A nanobody against a Leptospira nuclear transport factor 2 family protein

The target is a nuclear transport factor 2 family protein from Leptospira: MNQNQNLQGNNTQSLEETFKTFIGEIDSRQVESLENRFHDQFLDHVSVSGISEMIVSNKEKYIQSLREGKIGGIPRNIQIKSLDIIENFGIVTANLESNLMQFQTQYSFLWTDGRWKVIHALVAAKKN

The starting nanobody, numbered sequentially rather than by an antibody scheme: QVQLVESGGRLVQTGGSLRLSCAASGDISNIDAMGWFRQAPGKEREFVAAISRETGKPYYADSVAGRFTISRDNAKNTVALQMNSLKPEDTAIYYCAAGASLLRILTEGYWGQGTQVTVSS

Predicted starting complex, target first:
Amino acid sequence: MNQNQNLQGNNTQSLEETFKTFIGEIDSRQVESLENRFHDQFLDHVSVSGISEMIVSNKEKYIQSLREGKIGGIPRNIQIKSLDIIENFGIVTANLESNLMQFQTQYSFLWTDGRWKVIHALVAAKKN
Amino acid sequence: QVQLVESGGRLVQTGGSLRLSCAASGDISNIDAMGWFRQAPGKEREFVAAISRETGKPYYADSVAGRFTISRDNAKNTVALQMNSLKPEDTAIYYCAAGASLLRILTEGYWGQGTQVTVSS
């Protein structure tokens, strides 16, 4: 079997590659590449340690914030803790770490139109 | 490029109230979050409250939630912190802060010179 076929299917290998690429694109603010990574109904919920309110963004706000330099652009190390597939959903649990912040994350992807699109993120952020 | 000027710090009694104000000037085109940090003697600076300039959504440290209220002026360049039910542990230098977002204000925000708040027993 050709190993390259695994990157074109609904499987953990393609989910892992999509996730790593997606985080790298955020961390380098590759906004044009990111337009097709997001499901139209994307939402994220970000909780910051010690702060009582969450930051909530939809696709449009998230992408605009990247364009304006309000988020993203800081390199992060990725430690994937688990990859799970439930029907057309791919679930990634990962710790991300920069020089300034730690992130404990869960990302949900939907397999649609032959690719993984991010549909939700839960993020717990903490200052180092 | 961004200048922040705080005012309103003073001595107050336990249980009292105080209002701090901060005005921002300069190149604020990429500033969305404005708010307050504080530093007590011998302690690290800690987040108190911030507000989004675009949406008016407030964020509070768990230690002040329910007692402090952050607000913005309609002119969008001024924020205020109403501090009620003050306790001696609220004694600190309060710094106005601004940044591109809530996460950025935590790591790389602009800072004012600070205003002293002292809460006596």
């Amino acid at each position: 079997m050709n190993q390259n076929q695994n990157l074109q299917g609904n499987n953990t290998q393609s989910l892992e590659e999509t996730f790593k690429t997606f985080i790298g694109e955020i961390d380098s603010r590759q906004v044009e590449s990111l337009e097709n990574r997001f499901h139209d109904q994307f939402l994220d919920h970000v909780s910051v340690s010690g702060i009582s309110e969450m930051i909530v963004s939809n696709k449009e706000k998230y992408i605009q914030s990247l364009r304006e330099g309000k988020i993203g652009g800081i390199p992060r190390n990725i430690q994937i803790k688990s990859l799970d597939i439930i029907e057309n959903f791919g679930i990634v649990t990962a710790n991300l770490e920069s020089n300034l912040m730690q992130f404990q994350t869960q990302y949900s992807f939907l397999w649609t139109d032959g690719r993984w699109k991010v549909i939700h993120a839960l993020v717990a952020a903490k200052k180092n | 490029q961004v200048q922040l000027v705080e005012s309103g710090g003073r001595l107050v009694q336990t249980g009292g109230s105080l209002r701090l104000s901060c005005a921002a000037s300069g190149d604020i085109s990429n500033i969305d979050a404005m708010g307050w940090f504080r530093q007590a003697p011998g302690k690290e600076r800690e987040f108190v409250a911030a507000i989004s300039r675009e949406t008016g959504k407030p964020y509070y440290a768990d230690s002040v939630a329910g007692r402090f209220t952050i607000s913005r002026d309609n002119a969008k360049n001024t924020v205020a912190l109403q501090m009620n039910s003050l306790k001696p542990e609220d004694t600190a230098i309060y710094y106005c802060a601004a940044g591109a977002s809530l996460l950025r204000i935590l790591t790389e925000g602009y800072w004012g010179q600070g205003t002293q708040v002292t809460v006596s027993s």

All structures and binding changes described here are computed predictions, not laboratory measurements.

The first step changes serine 101 to glycine and glycine 109 to proline in the binder's CDR3 loop. Predicted affinity rises, and the variant becomes the incumbent, the design on which further edits are made. Ser101's hydrogen bond to the backbone of target Lys70 is lost, and Pro109 makes no lasting contact. Elsewhere, however, binder Asp32 gains a salt bridge to that lysine, while binder Leu103 and Glu108 settle against target Met101 and Leu100, respectively. The pair may work by reshaping the loop.

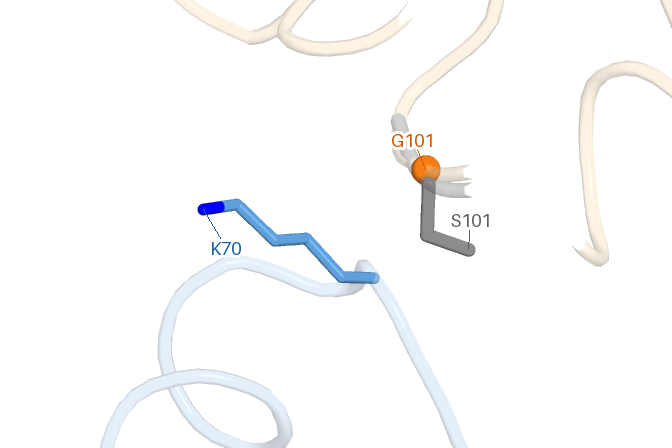
Serine 101 to glycine beside target Lys70, with the old side chain in gray, the new in orange and target residues in blue. The close-ups each come from a single predicted structure, whose polar contacts are dashed; the description keeps to bonds found in a majority of the models.

The second step takes aspartate 32 to asparagine and leucine 102 to isoleucine. Computed binding goes down, and neither edit is kept. Asn32 still rests on target Lys70 but lacks the charge for a salt bridge. Ile102 only grazes target Ile55, whereas leucine lay against both it and target Ile51. Either loss could be responsible.

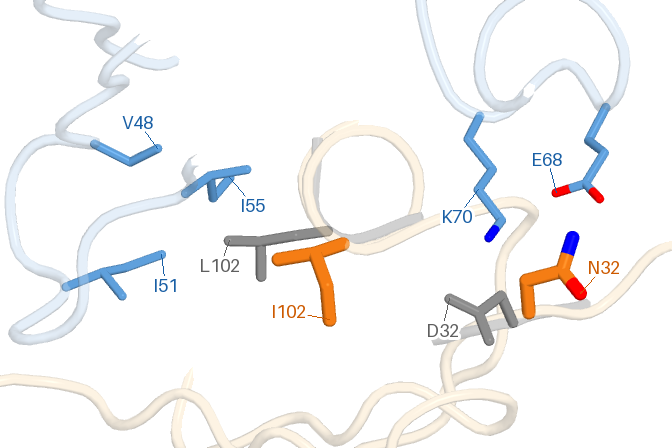
Leucine 102 to isoleucine and aspartate 32 to asparagine, with target Ile51, Ile55 and Lys70.

Next come glutamate 54 to serine and glutamate 108 to arginine. The variant scores below the incumbent and is set aside. Ser54 gives up a salt bridge to target Lys70, though it also removes a negative charge near target Glu68. Arg108 lies against target Leu100 as the glutamate did, and binder Arg104 loses contact with target Ile74. The cost cannot be assigned to either edit.

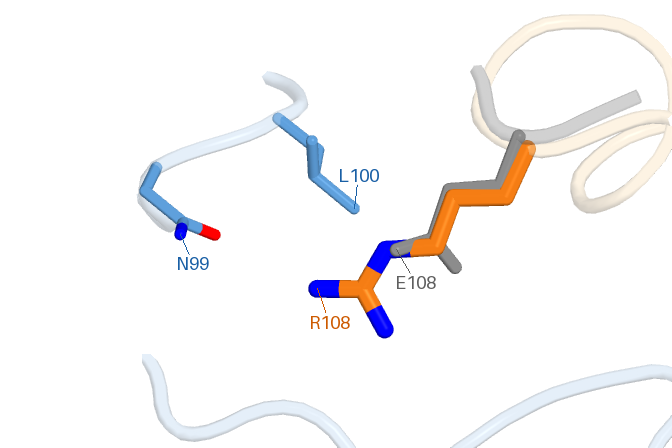
Glutamate 108 to arginine beside target Asn99 and Leu100.

Changing lysine 57 to leucine and alanine 100 to threonine is predicted to be harmful, so the incumbent stays. Lys57, in CDR2, donates a hydrogen bond to the backbone of target Met54, which a leucine side chain cannot do. Thr100, like the alanine, only brushes target Gly69 and Lys70. The missing bond is a plausible cause, although binder Leu102 also parts from target Ile51.

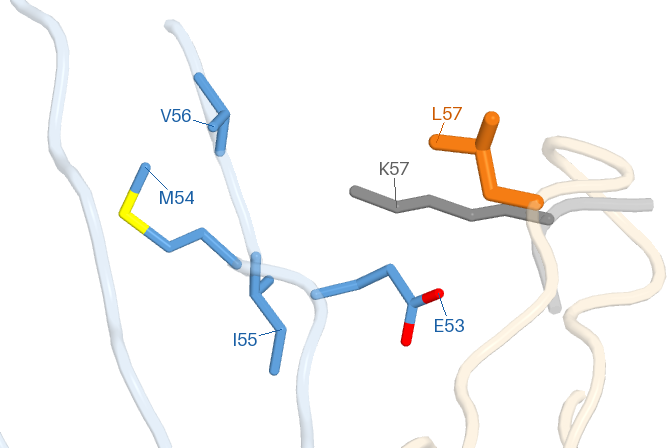
Lysine 57 to leucine alongside target Glu53, Met54, Ile55 and Val56.

The fifth step combines alanine 100 to glutamate, glycine 101 to leucine and leucine 103 to arginine. Predicted affinity falls sharply, and all three are dropped. The variant cannot be placed reliably on the target, so its contacts are unknown. In the incumbent, Leu103 lies against target Ile55 and Met101, nonpolar neighbors that probably suit a charge poorly. Added bulk at 100 and 101 may also crowd the loop.

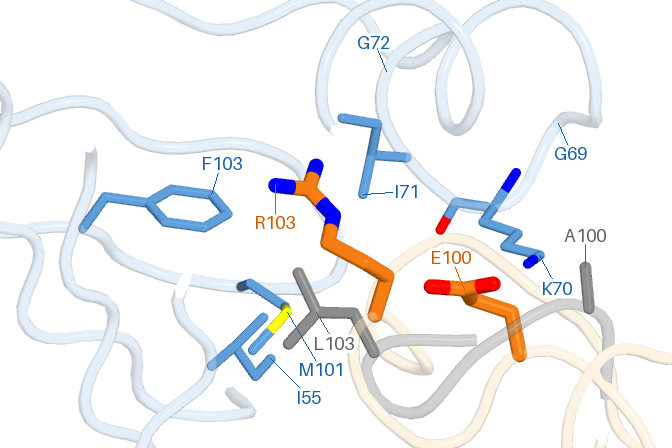
Leucine 103 to arginine and alanine 100 to glutamate, overlaid on the incumbent's pose near target Ile55, Lys70 and Met101.

With threonine 107 to isoleucine and glutamate 108 to tryptophan, the nanobody is predicted to bind far more weakly, and the incumbent stands. Both original residues touch target Leu100, and Thr107 also meets target Met101. No dependable arrangement emerges for their replacements, which suggests that extra hydrophobic bulk is not enough to suit this nonpolar surface.

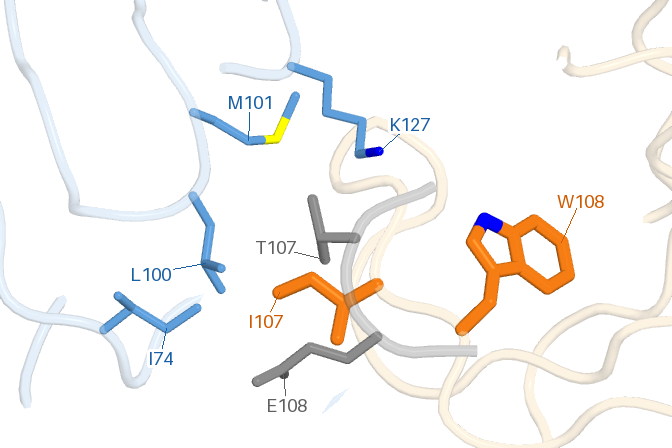
Threonine 107 to isoleucine and glutamate 108 to tryptophan, overlaid on the incumbent's pose near target Leu100 and Met101.

The seventh step pairs alanine 33 to methionine with glutamate 54 to serine. Computed binding goes up, and both edits enter the incumbent. Met33, in CDR1, has no persistent target contact, nor did the alanine. Ser54 again sheds both the salt bridge to target Lys70 and the like-charge encounter with target Glu68, while binder Asp62 gains a hydrogen bond to target Ser52. Since the same serine was part of a losing pair in the third step, its partner edit appears to matter. Methionine might support the loops from within, but the contacts do not establish this.

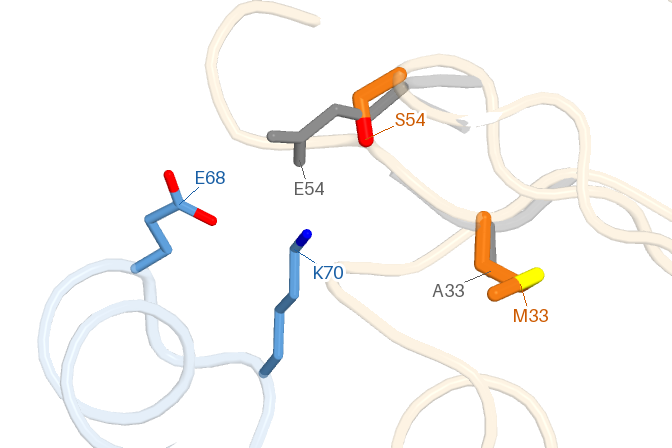
Glutamate 54 to serine and alanine 33 to methionine, with target Glu68 and Lys70.

Arginine 104 to tyrosine is then tried with leucine 106 to glutamine. The result scores far below the incumbent and is discarded. Removing Arg104 should relieve repulsion from target Arg29, but polar glutamine replaces a leucine that sits against target Ile51. Without a trustworthy model of the complex, a lost hydrophobic contact cannot be distinguished from a poorly fitting tyrosine.

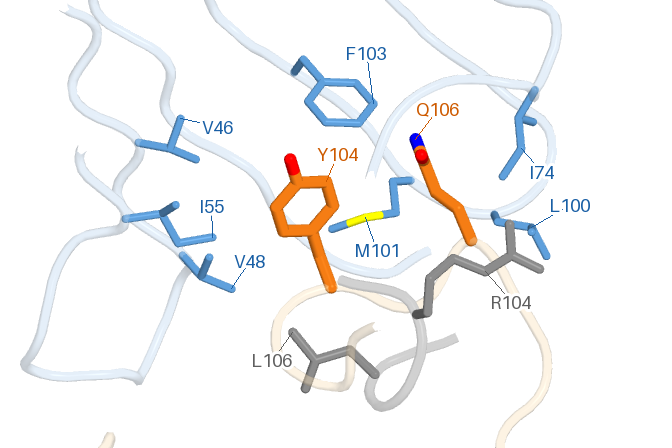
Arginine 104 to tyrosine and leucine 106 to glutamine, overlaid on the incumbent's pose near target Ile55, Ile74 and Met101.

The ninth step changes alanine 100 to aspartate and leucine 102 to methionine. Predicted affinity falls steeply, leaving the incumbent in place. Ala100 now rests on target Lys70, but Asp100 scarcely reaches it despite the complementary charge. Met102 keeps target Ile55 and loses target Ile51, and binder Leu103 comes away from target Ile55. A loosened hydrophobic cluster is a likely contributor.

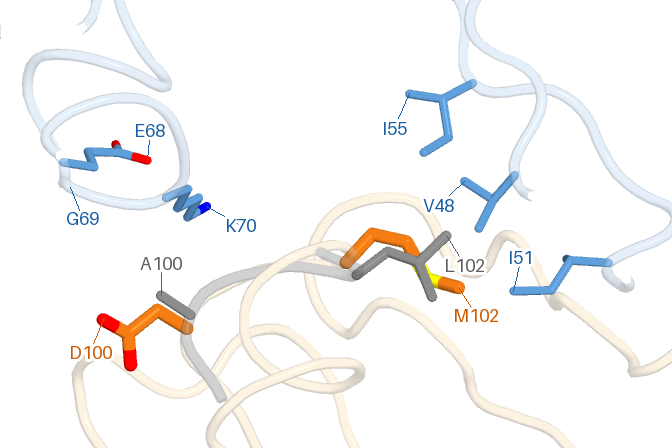
Leucine 102 to methionine and alanine 100 to aspartate, with target Ile51, Ile55 and Lys70.

Leucine 106 to lysine and threonine 107 to valine follow. Together they are predicted to be very harmful and are not retained. The binding geometry becomes uncertain. Lysine would bring a charge to where leucine meets target Ile51, while valine keeps threonine's shape beside target Leu100 and Met101 but removes its hydroxyl. Either change could matter.

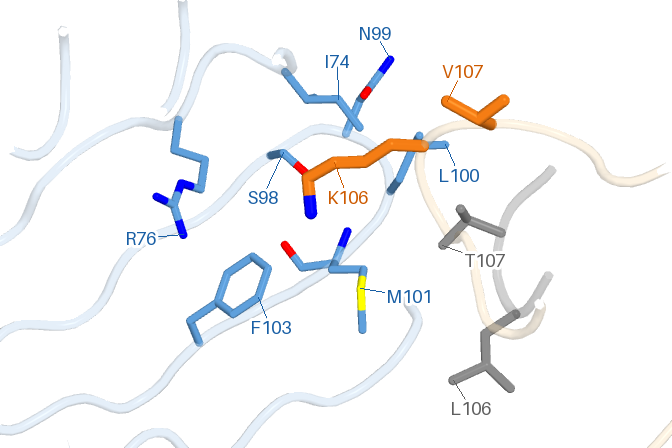
Leucine 106 to lysine and threonine 107 to valine, overlaid on the incumbent's pose near target Leu100, Met101 and Phe103.

The eleventh step takes aspartate 32 to glutamate and serine 54 to arginine. This variant is predicted to bind more weakly and is passed over. Glu32 preserves the salt bridge to target Lys70, but Arg54 places a positive charge near that same lysine. Repulsion may contribute, as may the lost contacts of binder Asp62 with target Ser52 and binder Leu102 with target Ile51.

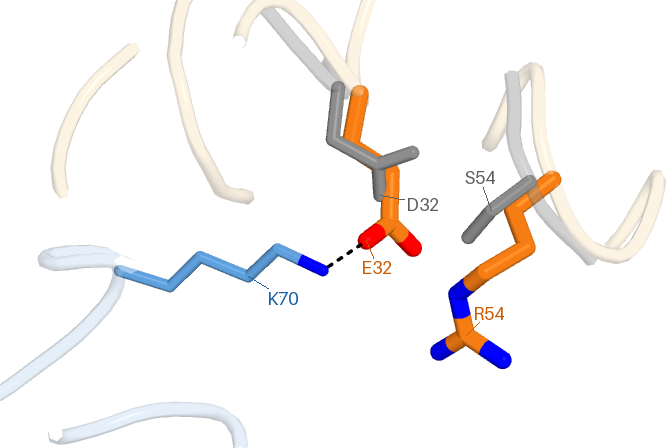
Aspartate 32 to glutamate and serine 54 to arginine around target Lys70.

The next edits are alanine 100 to valine, leucine 103 to tyrosine and leucine 106 to threonine. Computed binding goes down by a wide margin, and none is kept. Ala100 touches target Lys70, and the two leucines between them cover target Ile51, Ile55 and Met101. The new shapes may fit these surfaces badly, though the modelled complex is too uncertain to show how.

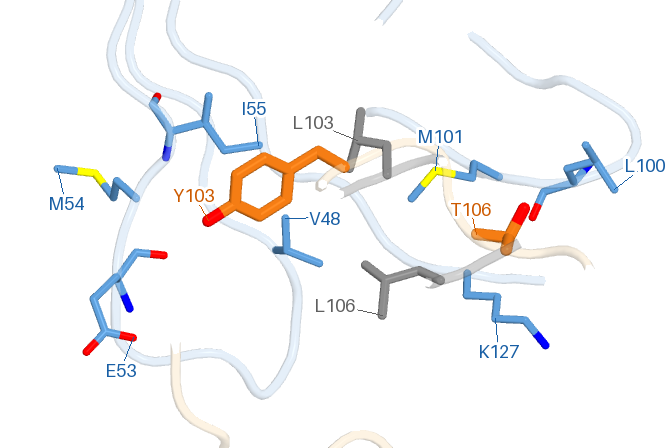
Leucine 103 to tyrosine and leucine 106 to threonine, overlaid on the incumbent's pose near target Ile55 and Met101.

A variant carrying leucine 102 to isoleucine and leucine 103 to histidine scores far below the incumbent, which is retained. Ile102 contacts target Ile55 but, as in the second step, misses target Ile51. His103 leaves target Ile55 and Met101 for target Ile71. Leucine's shape seems to matter at 102, since even its isomer does not reproduce its contacts in either pairing.

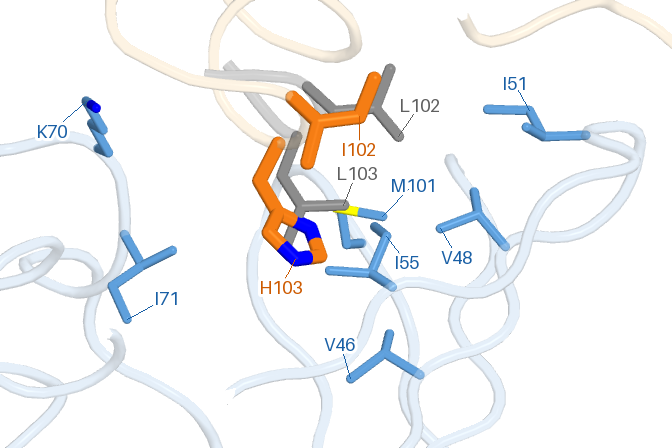
Leucine 103 to histidine and leucine 102 to isoleucine, with target Ile51, Ile55, Ile71 and Met101.

The fourteenth step changes serine 54 to aspartate and glutamate 108 to tyrosine. Predicted affinity falls a long way, and the pair is dropped. The nanobody shifts on the target: Asp54 finds no stable partner, and Tyr108 skims target Ile74 instead of resting on target Leu100. Binder Tyr60 and Asp62 lose hydrogen bonds to target Glu53 and Ser52, respectively, so the disturbance extends to the framework.

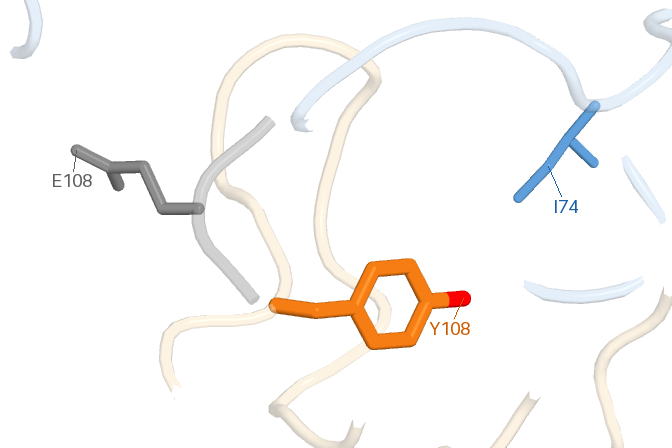
Glutamate 108 to tyrosine near target Ile74, with the old binder overlaid on the new pose.

Alanine 100 to proline, together with glutamate 108 to isoleucine, is predicted to be strongly harmful, and the incumbent is unchanged. The original residues touch target Lys70 and Leu100, respectively, while the variant finds no convincing placement. Proline may force an unsuitable backbone shape on CDR3, and isoleucine, branched close to the backbone, may fit less well than glutamate's flexible stem.

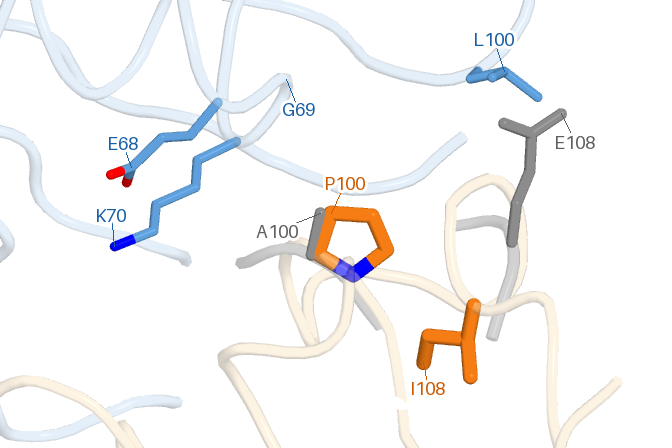
Alanine 100 to proline and glutamate 108 to isoleucine, overlaid on the incumbent's pose near target Lys70 and Leu100.

The sixteenth step combines threonine 55 to aspartate, arginine 104 to isoleucine and glutamate 108 to arginine. The variant is predicted to bind more tightly and becomes the incumbent. Asp55 lightly touches target Lys61, where threonine had no regular contact. Ile104 lies against target Lys70 and removes the positive charge near target Arg29, while Arg108 maintains the contact with target Leu100. Better charge matching and new packing are reasonable explanations, but no single edit can be credited.

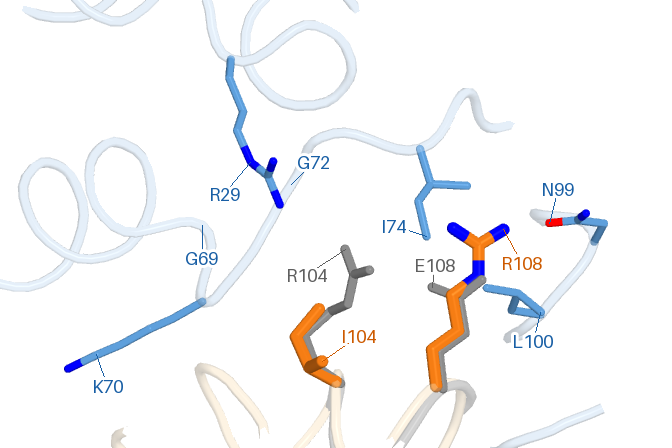
Arginine 104 to isoleucine and glutamate 108 to arginine, with target Arg29, Lys70 and Leu100.

Tyrosine 59 to histidine is then paired with threonine 107 to glycine. Computed binding goes down heavily, and neither is adopted. Tyr59 spreads against target Ile51 and Glu53, and Thr107 against target Leu100 and Met101. Smaller residues plausibly weaken both patches at once, though no reliable structure confirms it.

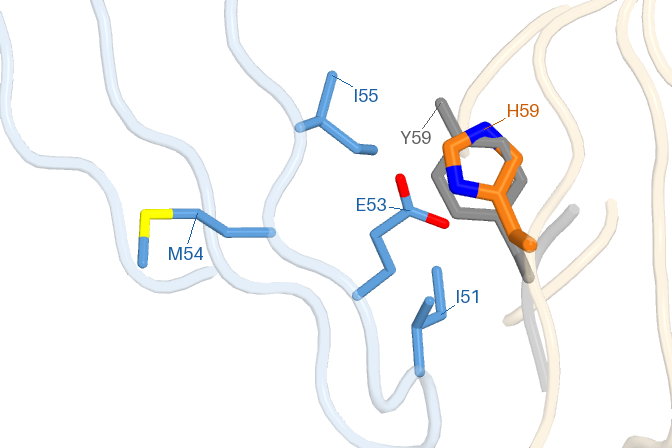
Tyrosine 59 to histidine, with target Ile51, Glu53 and Ile55.

The best design is the incumbent from the sixteenth step: QVQLVESGGRLVQTGGSLRLSCAASGDISNIDMMGWFRQAPGKEREFVAAISRSDGKPYYADSVAGRFTISRDNAKNTVALQMNSLKPEDTAIYYCAAGAGLLIILTRPYWGQGTQVTVSS

It differs from the start at Met33, Ser54, Asp55, Gly101, Ile104, Arg108 and Pro109. Its predicted binding is far stronger, and its interface is modelled with confidence.

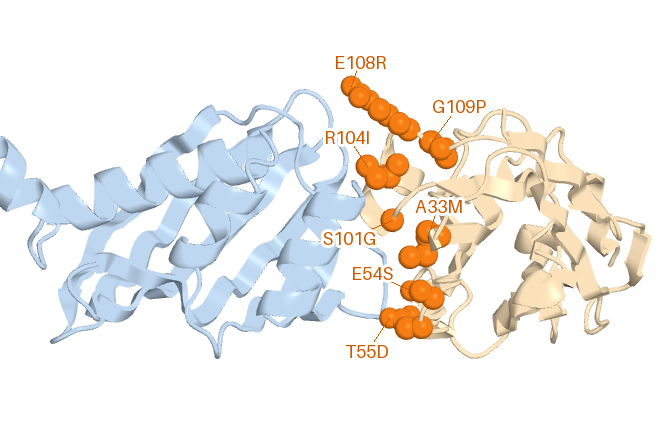
The final complex, with the target in pale blue, the binder in pale orange and side chains that differ from the start as orange spheres.

The predictions favor a binder that covers target Ile51, Ile55, Leu100 and Met101 with closely fitted side chains: leucines at 102, 103 and 106, threonine at 107, and the aromatic Phe47 and Tyr59. Position 108 accepts a long, flexible residue of either charge. Alongside this patch, binder Lys57, Tyr60 and Asp62 form hydrogen bonds with the target loop from Gly50 to Met54, largely through its backbone. Target Lys70 is best met by an acid at binder position 32, a small alanine at 100 and a nonpolar residue such as isoleucine at 104, while its salt bridge to position 54 is dispensable.

Because edits always come in groups, the cautions are inferences. The predictions disfavor polar or differently shaped replacements for the three leucines, anything larger than alanine at 100, bulky hydrophobic residues at 108, loss of the Lys57 hydrogen bond, and positive charge close to target Lys70 or Arg29.